Side-chain swaps in an antibody Fv against a phage head-tail connector protein

The target is a phage head-tail connector protein from the Bacillus subtilis group: MQSLVNVKTLIPIKKDDVSKDDILILLIKRAEETVLGYCNLDELKPGMLSIVEDIAIIYYRNRRVQNLKGQTKGSLSETYRDDLPPTIYKRLNRFRRLKMA

The starting Fv, with heavy (HC) and light (LC) chains each numbered sequentially: VH: EVQLVESGGGLVQPGGSLKLSCAASGFTFGEYYINWVRQAPGKGLEWVARIDTKAYNYDTYYADSVKDRFTISRDDSKNTAYLQMNNLKTEDTAVYYCARSTPFPLDGFRYWGQGTLVTVSS VL: QTVVTQEPSLTVSPGGTVTLTCGSSTGAITAADIINWVQQKPGQAPRGLIGSTSHKFSGTPARFSGSLLGGKAALTLSGVQPEDEAEYYCLLSGYSTQVFGGGTKLTVL

Computed backbone of the complex, before any changes:
């Protein structure tokens, strides 16, 4: 839950404004899935906390832009993943586990 | 390998005090939350307390049943968390486990210690 | 105060399929809720099986799956084995509180 507080601070959203808490939790969960999948991990390493938070903020801001433009929601999770800046993947690479067959 | 080892359990009279320890190894202790969870004989699991990390000001949270009687703490230099239990009651009789959790929503309570028995009896 | 409700006991034959459920007194459980599943075999310490509704840890057998079902969290075992006989707890996590369900005793007969 501290990741929710951090994300709200960075957007920003006031601590006592809970109106976005549910959507922010969902976006943080999707950011976690993206990081685990990319890094081939079954749990997050502590050094990844800021990367997960940054991804969730990117997802949140991209969602607001799409809503303002009237875009469909059909590919929301695919859109979030495909739209991440290359610098996010560069930061993740140090955590990426080589998949052994 | 991640390990959590509880100690300090024993027999104590009602109104007495006891301090439990949770010694951790196999992970960067200071980056994880530590929880105490108890299980009365023949009963289910009851969450007791959580202590957050230094990055989150070591904030503490308690179940209502133990608030103001129990104090969770940690010493990151010793990789150890503690549960100070004061004014013990017979309903506090349980096996006490420590469990690791994270600042993320993805928080599985994946790793637990073996537990330490606290018996509160006159 | 939040109450988390689970079936007290369930029975399943070896090789069968069973679904354990987890409901909240405060309303329907959604994808925004933080749900974990913990297994405790007789005489043993608990271990986490599933985090964040559906994420299986690498030590969790493939026959376990977590999902949402009709406003509840669900743990489904497909192809149940005798060693799955255990108590299963769901954990609903909030910012400042953690609430375990009463546990489901799964008997494999």
């Amino acid at each position: 839950m501290q990741s929710l507080v951090n994300v709200k601070t960075l957007i920003p959203i006031k601590k006592d404004d809970v109106s976005k808490d549910d959507i922010l939790i969902l976006l943080i969960k999707r950011a976690e899935e993206t990081v685990l999948g990319y890094c081939n991990l079954d749990e997050l390493k502590p050094g990844m906390l800021s990367i997960v938070e940054d991804i969730a903020i990117i997802y949140y801001r991209n969602r607001r832009v799409q809503n303002l433009k009237g875009q469909t929601k059909g590919s929301l999770s695919e859109t979030y993943r495909d739209d991440l800046p290359p610098t996010i993947y560069k930061r993740l690479n140090r955590f990426r586990r080589l998949k052994m067959a | 390998e991640v390990q959590l080892v509880e100690s300090g359990g024993g027999l104590v009279q009602p109104g007495g005090s006891l301090k439990l320890s949770c010694a951790a190894s196999g992970f960067t202790f200071g980056e994880y939350y530590i929880n105490w969870v108890r299980q009365a004989p023949g009963k289910g699991l009851e969450w007791v307390a959580r202590i957050d990390t230094k990055a989150y000001n070591y904030d503490t949270y308690y179940a209502d049943s133990v608030k103001d009687r129990f104090t969770i703490s940690r010493d990151d230099s010793k990789n150890t968390a503690y549960l100070q239990m004061n004014n013990l009651k017979t309903e506090d009789t349980a096996v006490y486990y420590c469990a690791r959790s994270t600042p993320f929503p993805l928080d599985g309570f994946r790793y637990w210690g073996q537990g330490t028995l606290v018996t509160v009896s006159s | 105060q939040t109450v988390v409700t689970q079936e007290p006991s369930l029975t399943v034959s070896p090789g069968g399929t069973v679904t354990l459920t987890c409901g909240s007194s405060t309303g329907a459980i959604t994808a925004a809720d933080i749900i974990n599943w913990v297994q405790q075999k007789p005489g043993q310490a608990p271990r986490g099986l599933i985090g964040s509704t559906s994420h299986k840890f690498s030590g969790t057998p493939a026959r376990f799956s977590g999902s949402l079902l009709g406003g509840k969290a669900a743990l489904t075992l497909s192809g149940v084995q005798p060693e799955d006989e255990a108590e299963y707890y769901c954990l609903l996590s909030g910012y400042s509180t953690q609430v375990f369900g009463g546990g489901t005793k799964l008997t494999v007969l």

All structures and shifts in binding here come from computation, not experiment.

We begin with HC P103L in CDR-H3, where the proline's backbone hydrogen-bonds to target Ser3. Placed in the starting design, our template, this swap shifts predicted binding very unfavorably. No reliable pose emerges. Leucine could make the same backbone bond, so the ring may matter for shaping the loop.

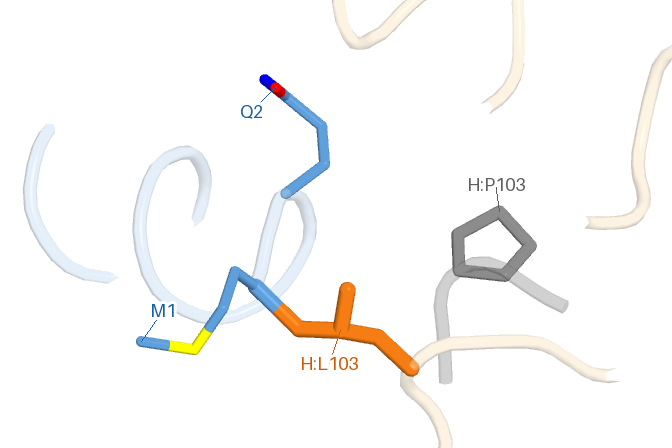
HC P103L near target Met1 and Gln2, with the old side chain gray, the new one orange and target residues blue. Dashes in these pictures mark polar contacts in a single prediction; the text counts only contacts that most of the models share.

Next door, HC F104I replaces a ring lying against target Glu32, Leu44, Leu49 and Val52. The modeled complex is likely far looser than with the template. Its geometry is uncertain, but a smaller, branched side chain probably cannot cover this largely hydrophobic patch.

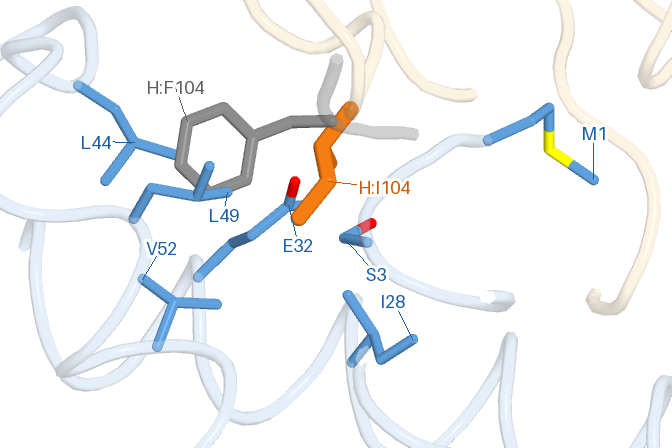
HC F104I overlaid on the template's pose, with target Glu32, Leu44, Leu49 and Val52.

HC F104R offers the same patch a positive charge. Predicted recognition is much poorer than the template's, with no convincing pose. Any attraction to target Glu32 presumably fails to repay burying a charge among leucines.

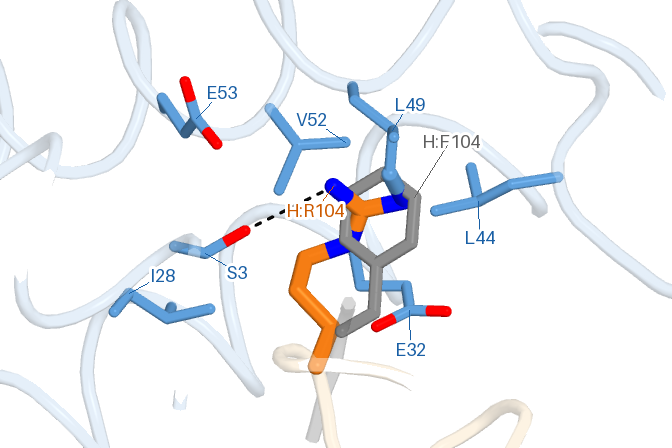
HC F104R with target Glu32, Leu44, Leu49 and Val52.

LC A32R lengthens a CDR-L1 residue that rests on target Asp22. The model suggests that this greatly loosens binding. The Fv finds no dependable placement; although the charges look complementary, there may be room only for something small.

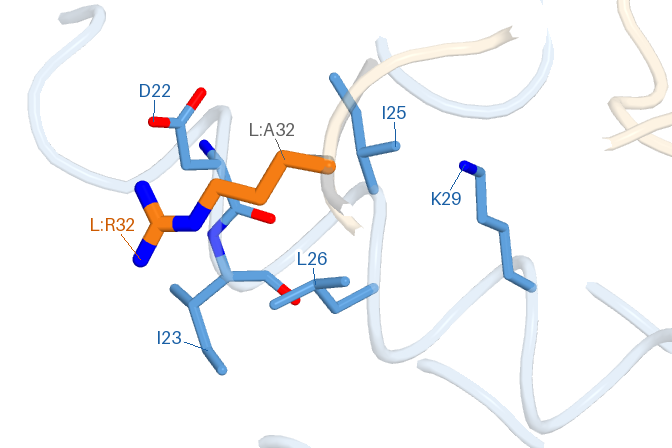
LC A32R overlaid on the template's pose, near target Asp22, Ile25 and Leu26.

LC Y95P replaces a CDR-L3 tyrosine that contacts target Met1 and Val5. The predicted complex seems about as tightly bound, and the template keeps its tyrosine. Proline only grazes Met1, so the aromatic contact apparently contributes little.

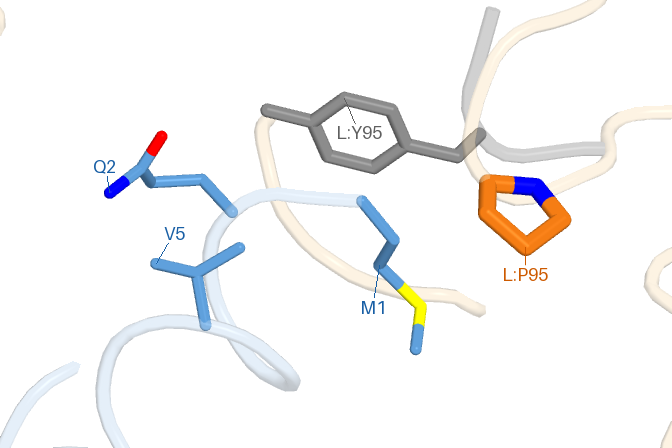
LC Y95P with target Met1, Gln2 and Val5.

HC R100N changes the CDR-H3 arginine that forms a salt bridge with target Glu43. In the template, it shifts predicted binding sharply for the worse. The pose is unresolved, but short, neutral asparagine cannot supply that ion pair, a likely cause.

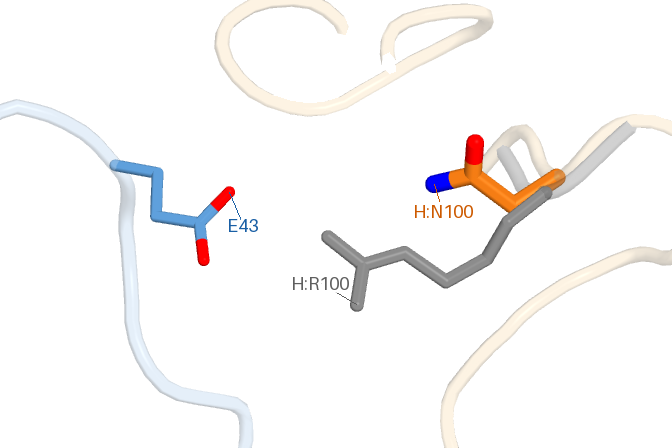
HC R100N overlaid on the template's pose, with target Glu43.

The next step combines HC Y56D with LC D33N/S54T/G94T. HC Tyr56, in CDR-H2, touches target Gln2 and Leu49 and hydrogen-bonds to Asn6. LC Asp33 bonds through its backbone to target Lys29, LC Gly94 brushes target Met1, and LC Ser54 has no stable contact. The computed complex is likely far looser. No trustworthy pose results, and losing the tyrosine's packing is just one possible reason.

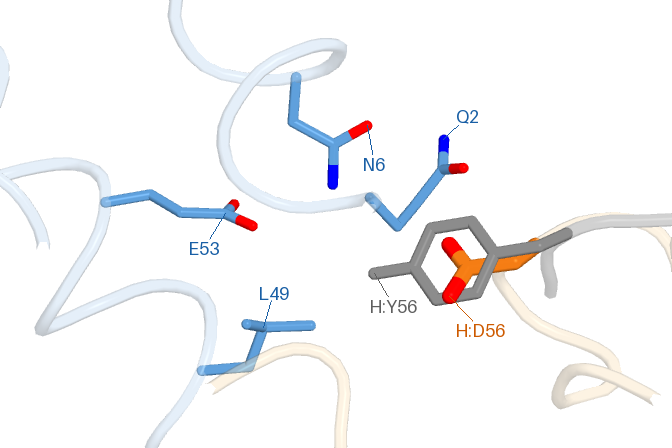
HC Y56D with target Gln2, Asn6, Leu49 and Glu53.

HC Y32V/F104K/R110Y comes with LC A31E. Besides HC Phe104 on its patch, this alters HC Tyr32 against target Pro46, HC Arg110 paired with target Asp42 and Glu43, and LC Ala31, whose backbone bonds to target Lys29. Predicted recognition is much poorer, without a credible pose. Removing hydrophobic packing and salt bridges together is plausibly costly, though the swaps cannot be separated.

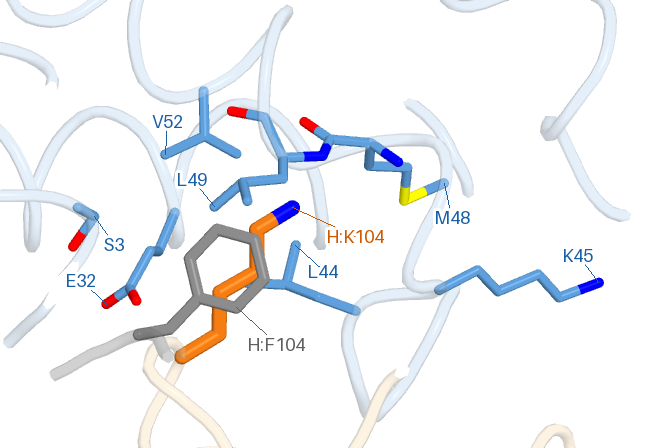
HC F104K overlaid on the template's pose, with target Glu32, Leu44 and Leu49.

HC Y56L/P103R/R110Q with LC I34V revisits the partners of target Asn6, Ser3 and the Asp42–Glu43 pair, and trims an isoleucine that skims target Met1 and Lys29. Modeling suggests much looser binding. The arrangement is uncertain; a reshaped CDR-H3 and lost charge pairing could both contribute.

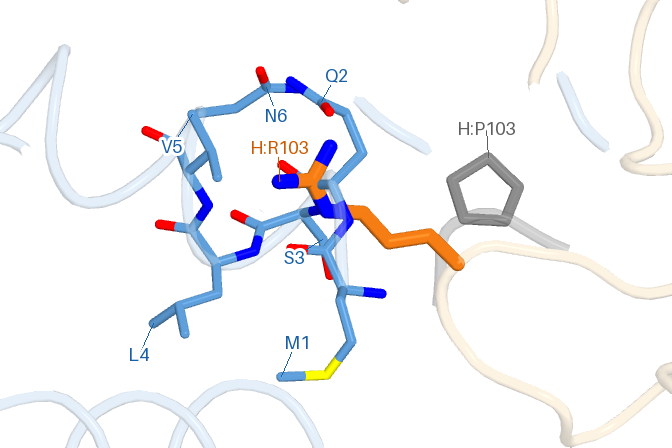
HC P103R overlaid on the template's pose, with target Met1 through Asn6.

LC S58R replaces a CDR-L2 serine that sits against target Asp42, bonding through both backbone and hydroxyl. The predicted complex seems more tightly bound, and this becomes the template. Arginine gives up the hydroxyl bond but keeps the backbone bond and packing, and its charge probably suits this acidic loop.

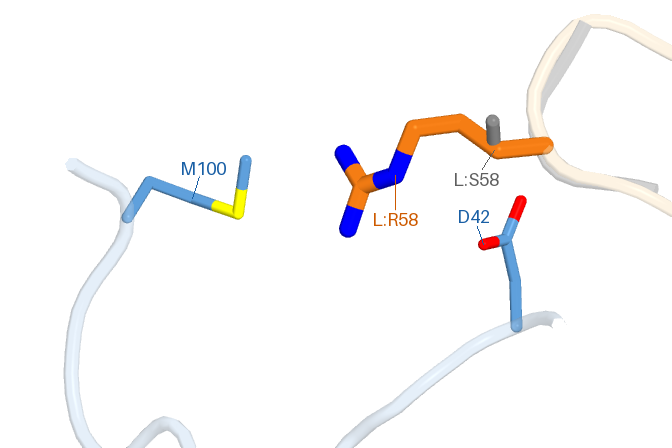
LC S58R with target Asp42 and Met100.

HC Y32M exchanges the CDR-H1 ring on target Pro46 for a flexible chain. Placed in the new template, it shifts predicted binding very unfavorably. Aromatic rings often stack well on proline, but without a reliable pose the contacts do not explain so large a drop.

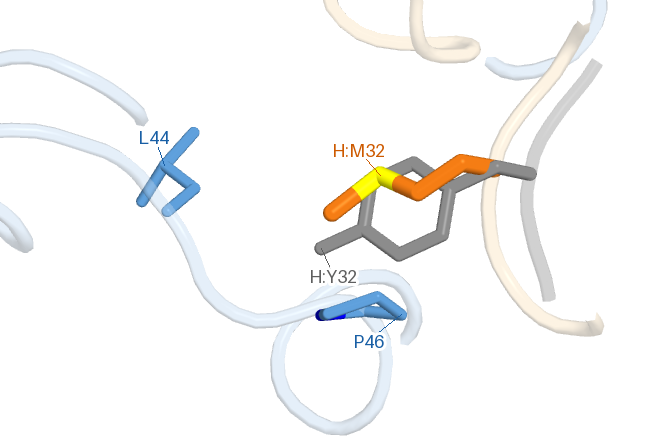
HC Y32M with target Leu44 and Pro46.

HC Y56F removes just the hydroxyl from the tyrosine that bonds to target Asn6. The modeled complex is likely looser than with the template. The ring still meets target Gln2 and Leu49, but the Asn6 bond goes, as do the HC Pro103 bond to target Ser3 and HC Phe104 packing on target Glu32. The hydroxyl may help seat this particular template.

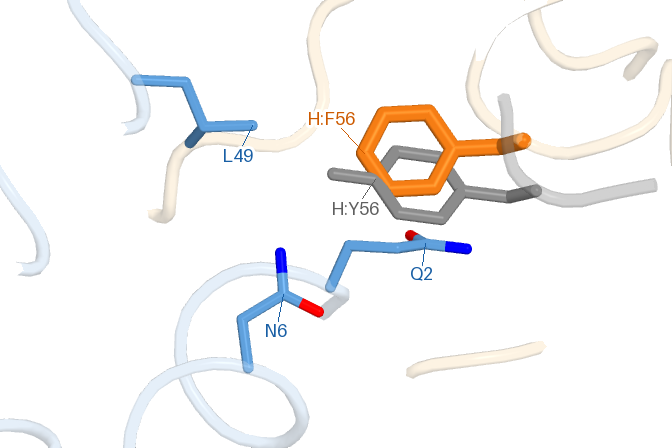
HC Y56F with target Gln2, Asn6 and Leu49.

HC P105L changes the CDR-H3 proline lying on target Met1, Ile28 and Glu32. Predicted recognition is greatly improved, making this the template. Leucine covers target Ile28, Lys29 and Glu32 and makes a backbone hydrogen bond to Glu32, against which HC Leu106 now also packs. Proline has no amide hydrogen to donate, so freeing one while adding nonpolar surface probably explains the gain. It comes despite losing the bonds to target Ser3 and Asn6.

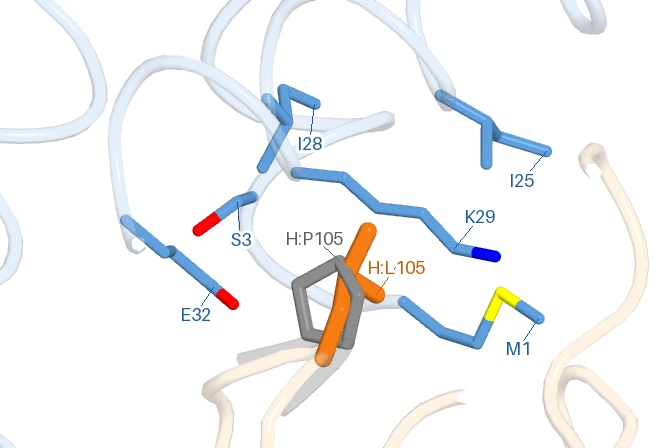
HC P105L with target Ile28, Lys29 and Glu32.

Next is HC Y56N/F104L/L105K with LC R58S. In this template, HC Tyr56 touches target Gln2, HC Phe104 covers the patch around target Leu44 and Leu49, HC Leu105 lies along the target's Glu32 helix, and LC Arg58 forms a salt bridge with target Asp42. The model suggests that these swaps loosen binding greatly. No clear pose remains, perhaps because several anchors change at once.

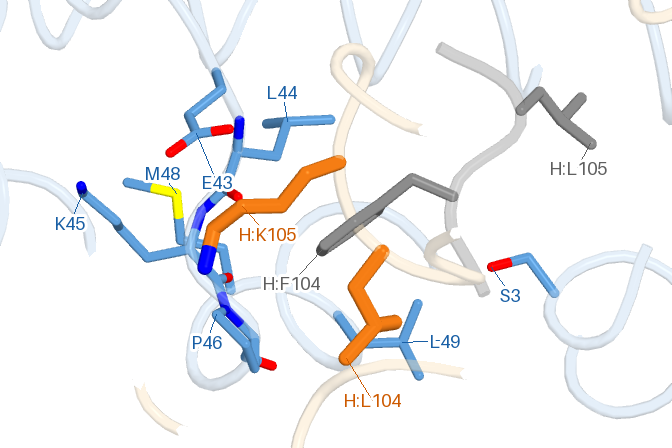
HC F104L/L105K overlaid on the template's pose, with target Leu44, Pro46, Met48 and Leu49.

HC Y56L/R100H/P103T with LC Y95T alters residues contacting, respectively, target Gln2, Glu43, Leu49, and Met1 with Val5. The predicted complex seems far more loosely bound. HC Leu56 still reaches Gln2, but both threonines make only glancing contact and HC His100 has no steady partner. The missing Glu43 salt bridge is a reasonable suspect, given HC R100N.

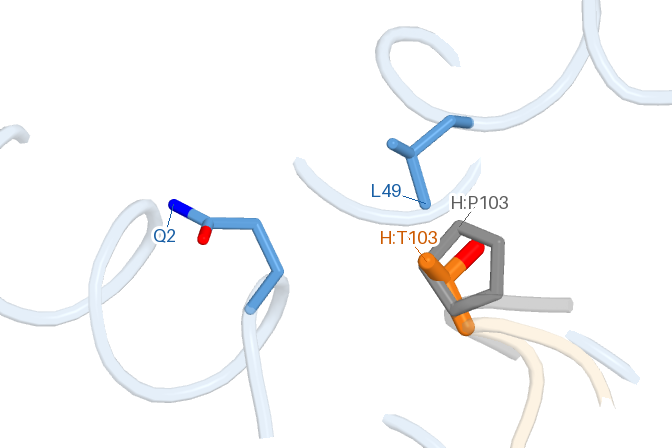
HC P103T with target Gln2 and Leu49.

HC Y32L/S101T/D107N comes with LC I34D. HC Tyr32 rests on target Pro46, HC Ser101 and Asp107 have no persistent contact, and LC Ile34 grazes target Met1, Ile25 and Lys29. Together the swaps shift predicted binding favorably, and all enter the template.

Of the new residues, only HC Asn107 engages steadily, packing against target Glu43 and Leu44 and hydrogen-bonding to the Leu44 backbone. HC Leu106 gains target Leu36, while HC Leu105 leaves target Ile28. Target Lys29 trades the backbones of LC Ala31 and Asp33 for that of LC Ser52. Replacing a carboxylate with an amide beside an acidic loop is an attractive explanation, but no variant isolates it.

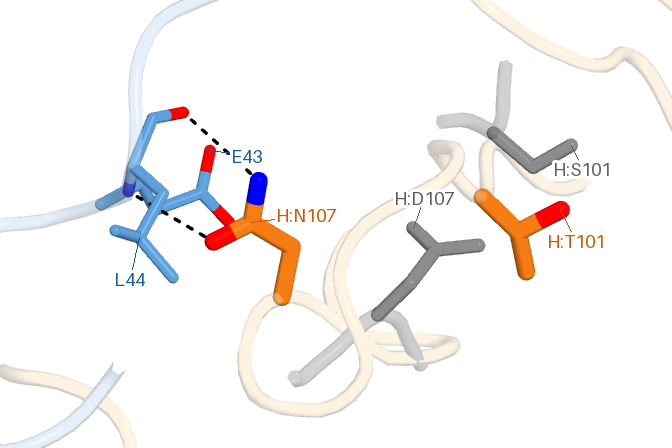
HC S101T/D107N with target Glu43 and Leu44.

HC E31D/G108P is paired with LC D34T/R58S. HC Glu31 touches target Pro46, HC Gly108 and LC Asp34 lack stable contacts, and LC Arg58 lies on target Asp42, close to the like charge of target Arg97. The modeled complex is likely far looser than with the template.

HC Asp31 keeps Pro46, HC Pro108 has no steady partner, LC Thr34 brushes the target, and LC Ser58 hydrogen-bonds to Asp42. The earlier contacts with target Ile28 and Lys29 return, but HC Leu106 loses its packing on target Glu32 and Glu33, and HC Asn107 its packing on target Glu43. The proline may distort CDR-H3, and the serine reverses an earlier favorable swap.

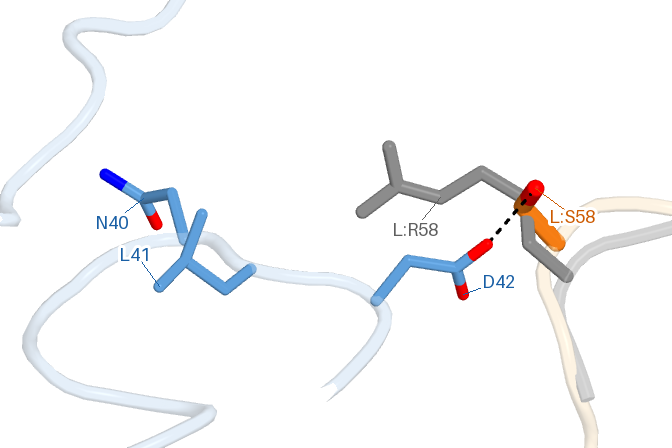
LC R58S with target Asn40, Leu41 and Asp42.

The best design carries HC Y32L/S101T/P105L/D107N and LC I34D/S58R. It has a confidently modeled interface and is predicted to bind far better than the start: VH: EVQLVESGGGLVQPGGSLKLSCAASGFTFGELYINWVRQAPGKGLEWVARIDTKAYNYDTYYADSVKDRFTISRDDSKNTAYLQMNNLKTEDTAVYYCARTTPFLLNGFRYWGQGTLVTVSS VL: QTVVTQEPSLTVSPGGTVTLTCGSSTGAITAADDINWVQQKPGQAPRGLIGSTSHKFRGTPARFSGSLLGGKAALTLSGVQPEDEAEYYCLLSGYSTQVFGGGTKLTVL

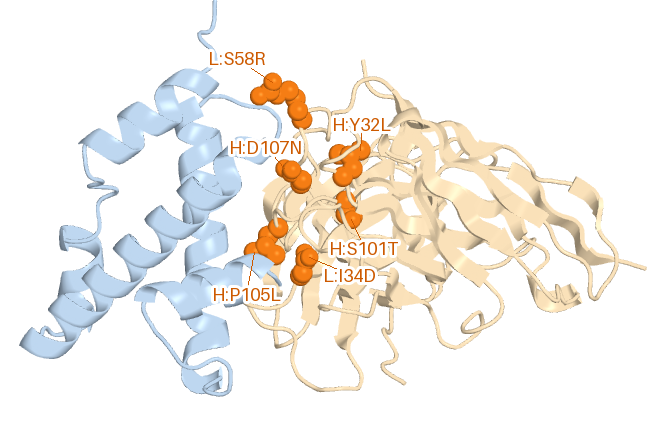
The final complex, with the target pale blue, the Fv pale orange and side chains that differ from the start as orange spheres.

The predictions favor an interface carried by CDR-H3. They prefer aromatic HC Phe104 on the patch around target Leu44 and Leu49, and leucines at HC 105 and 106 that pack along the helix while their backbones bond to target Glu32. Facing target Asp42 and Glu43, they favor positive charge from HC Arg100, HC Arg110 and LC Arg58, with a neutral amide at HC 107 as a plausible addition. The evidence for HC 107 and 110 comes only from combined swaps, and HC Leu106 is never varied.

The models also favor keeping HC Pro103, HC Tyr56 and a small residue at LC 32, whereas LC Tyr95 looks replaceable. HC 32 is ambiguous, with methionine faring badly alone and leucine tolerated in company. The things to avoid are charge or a smaller branched side chain at HC 104, loss of the arginines facing the acidic loop, and adding an arginine merely because a target carboxylate is nearby.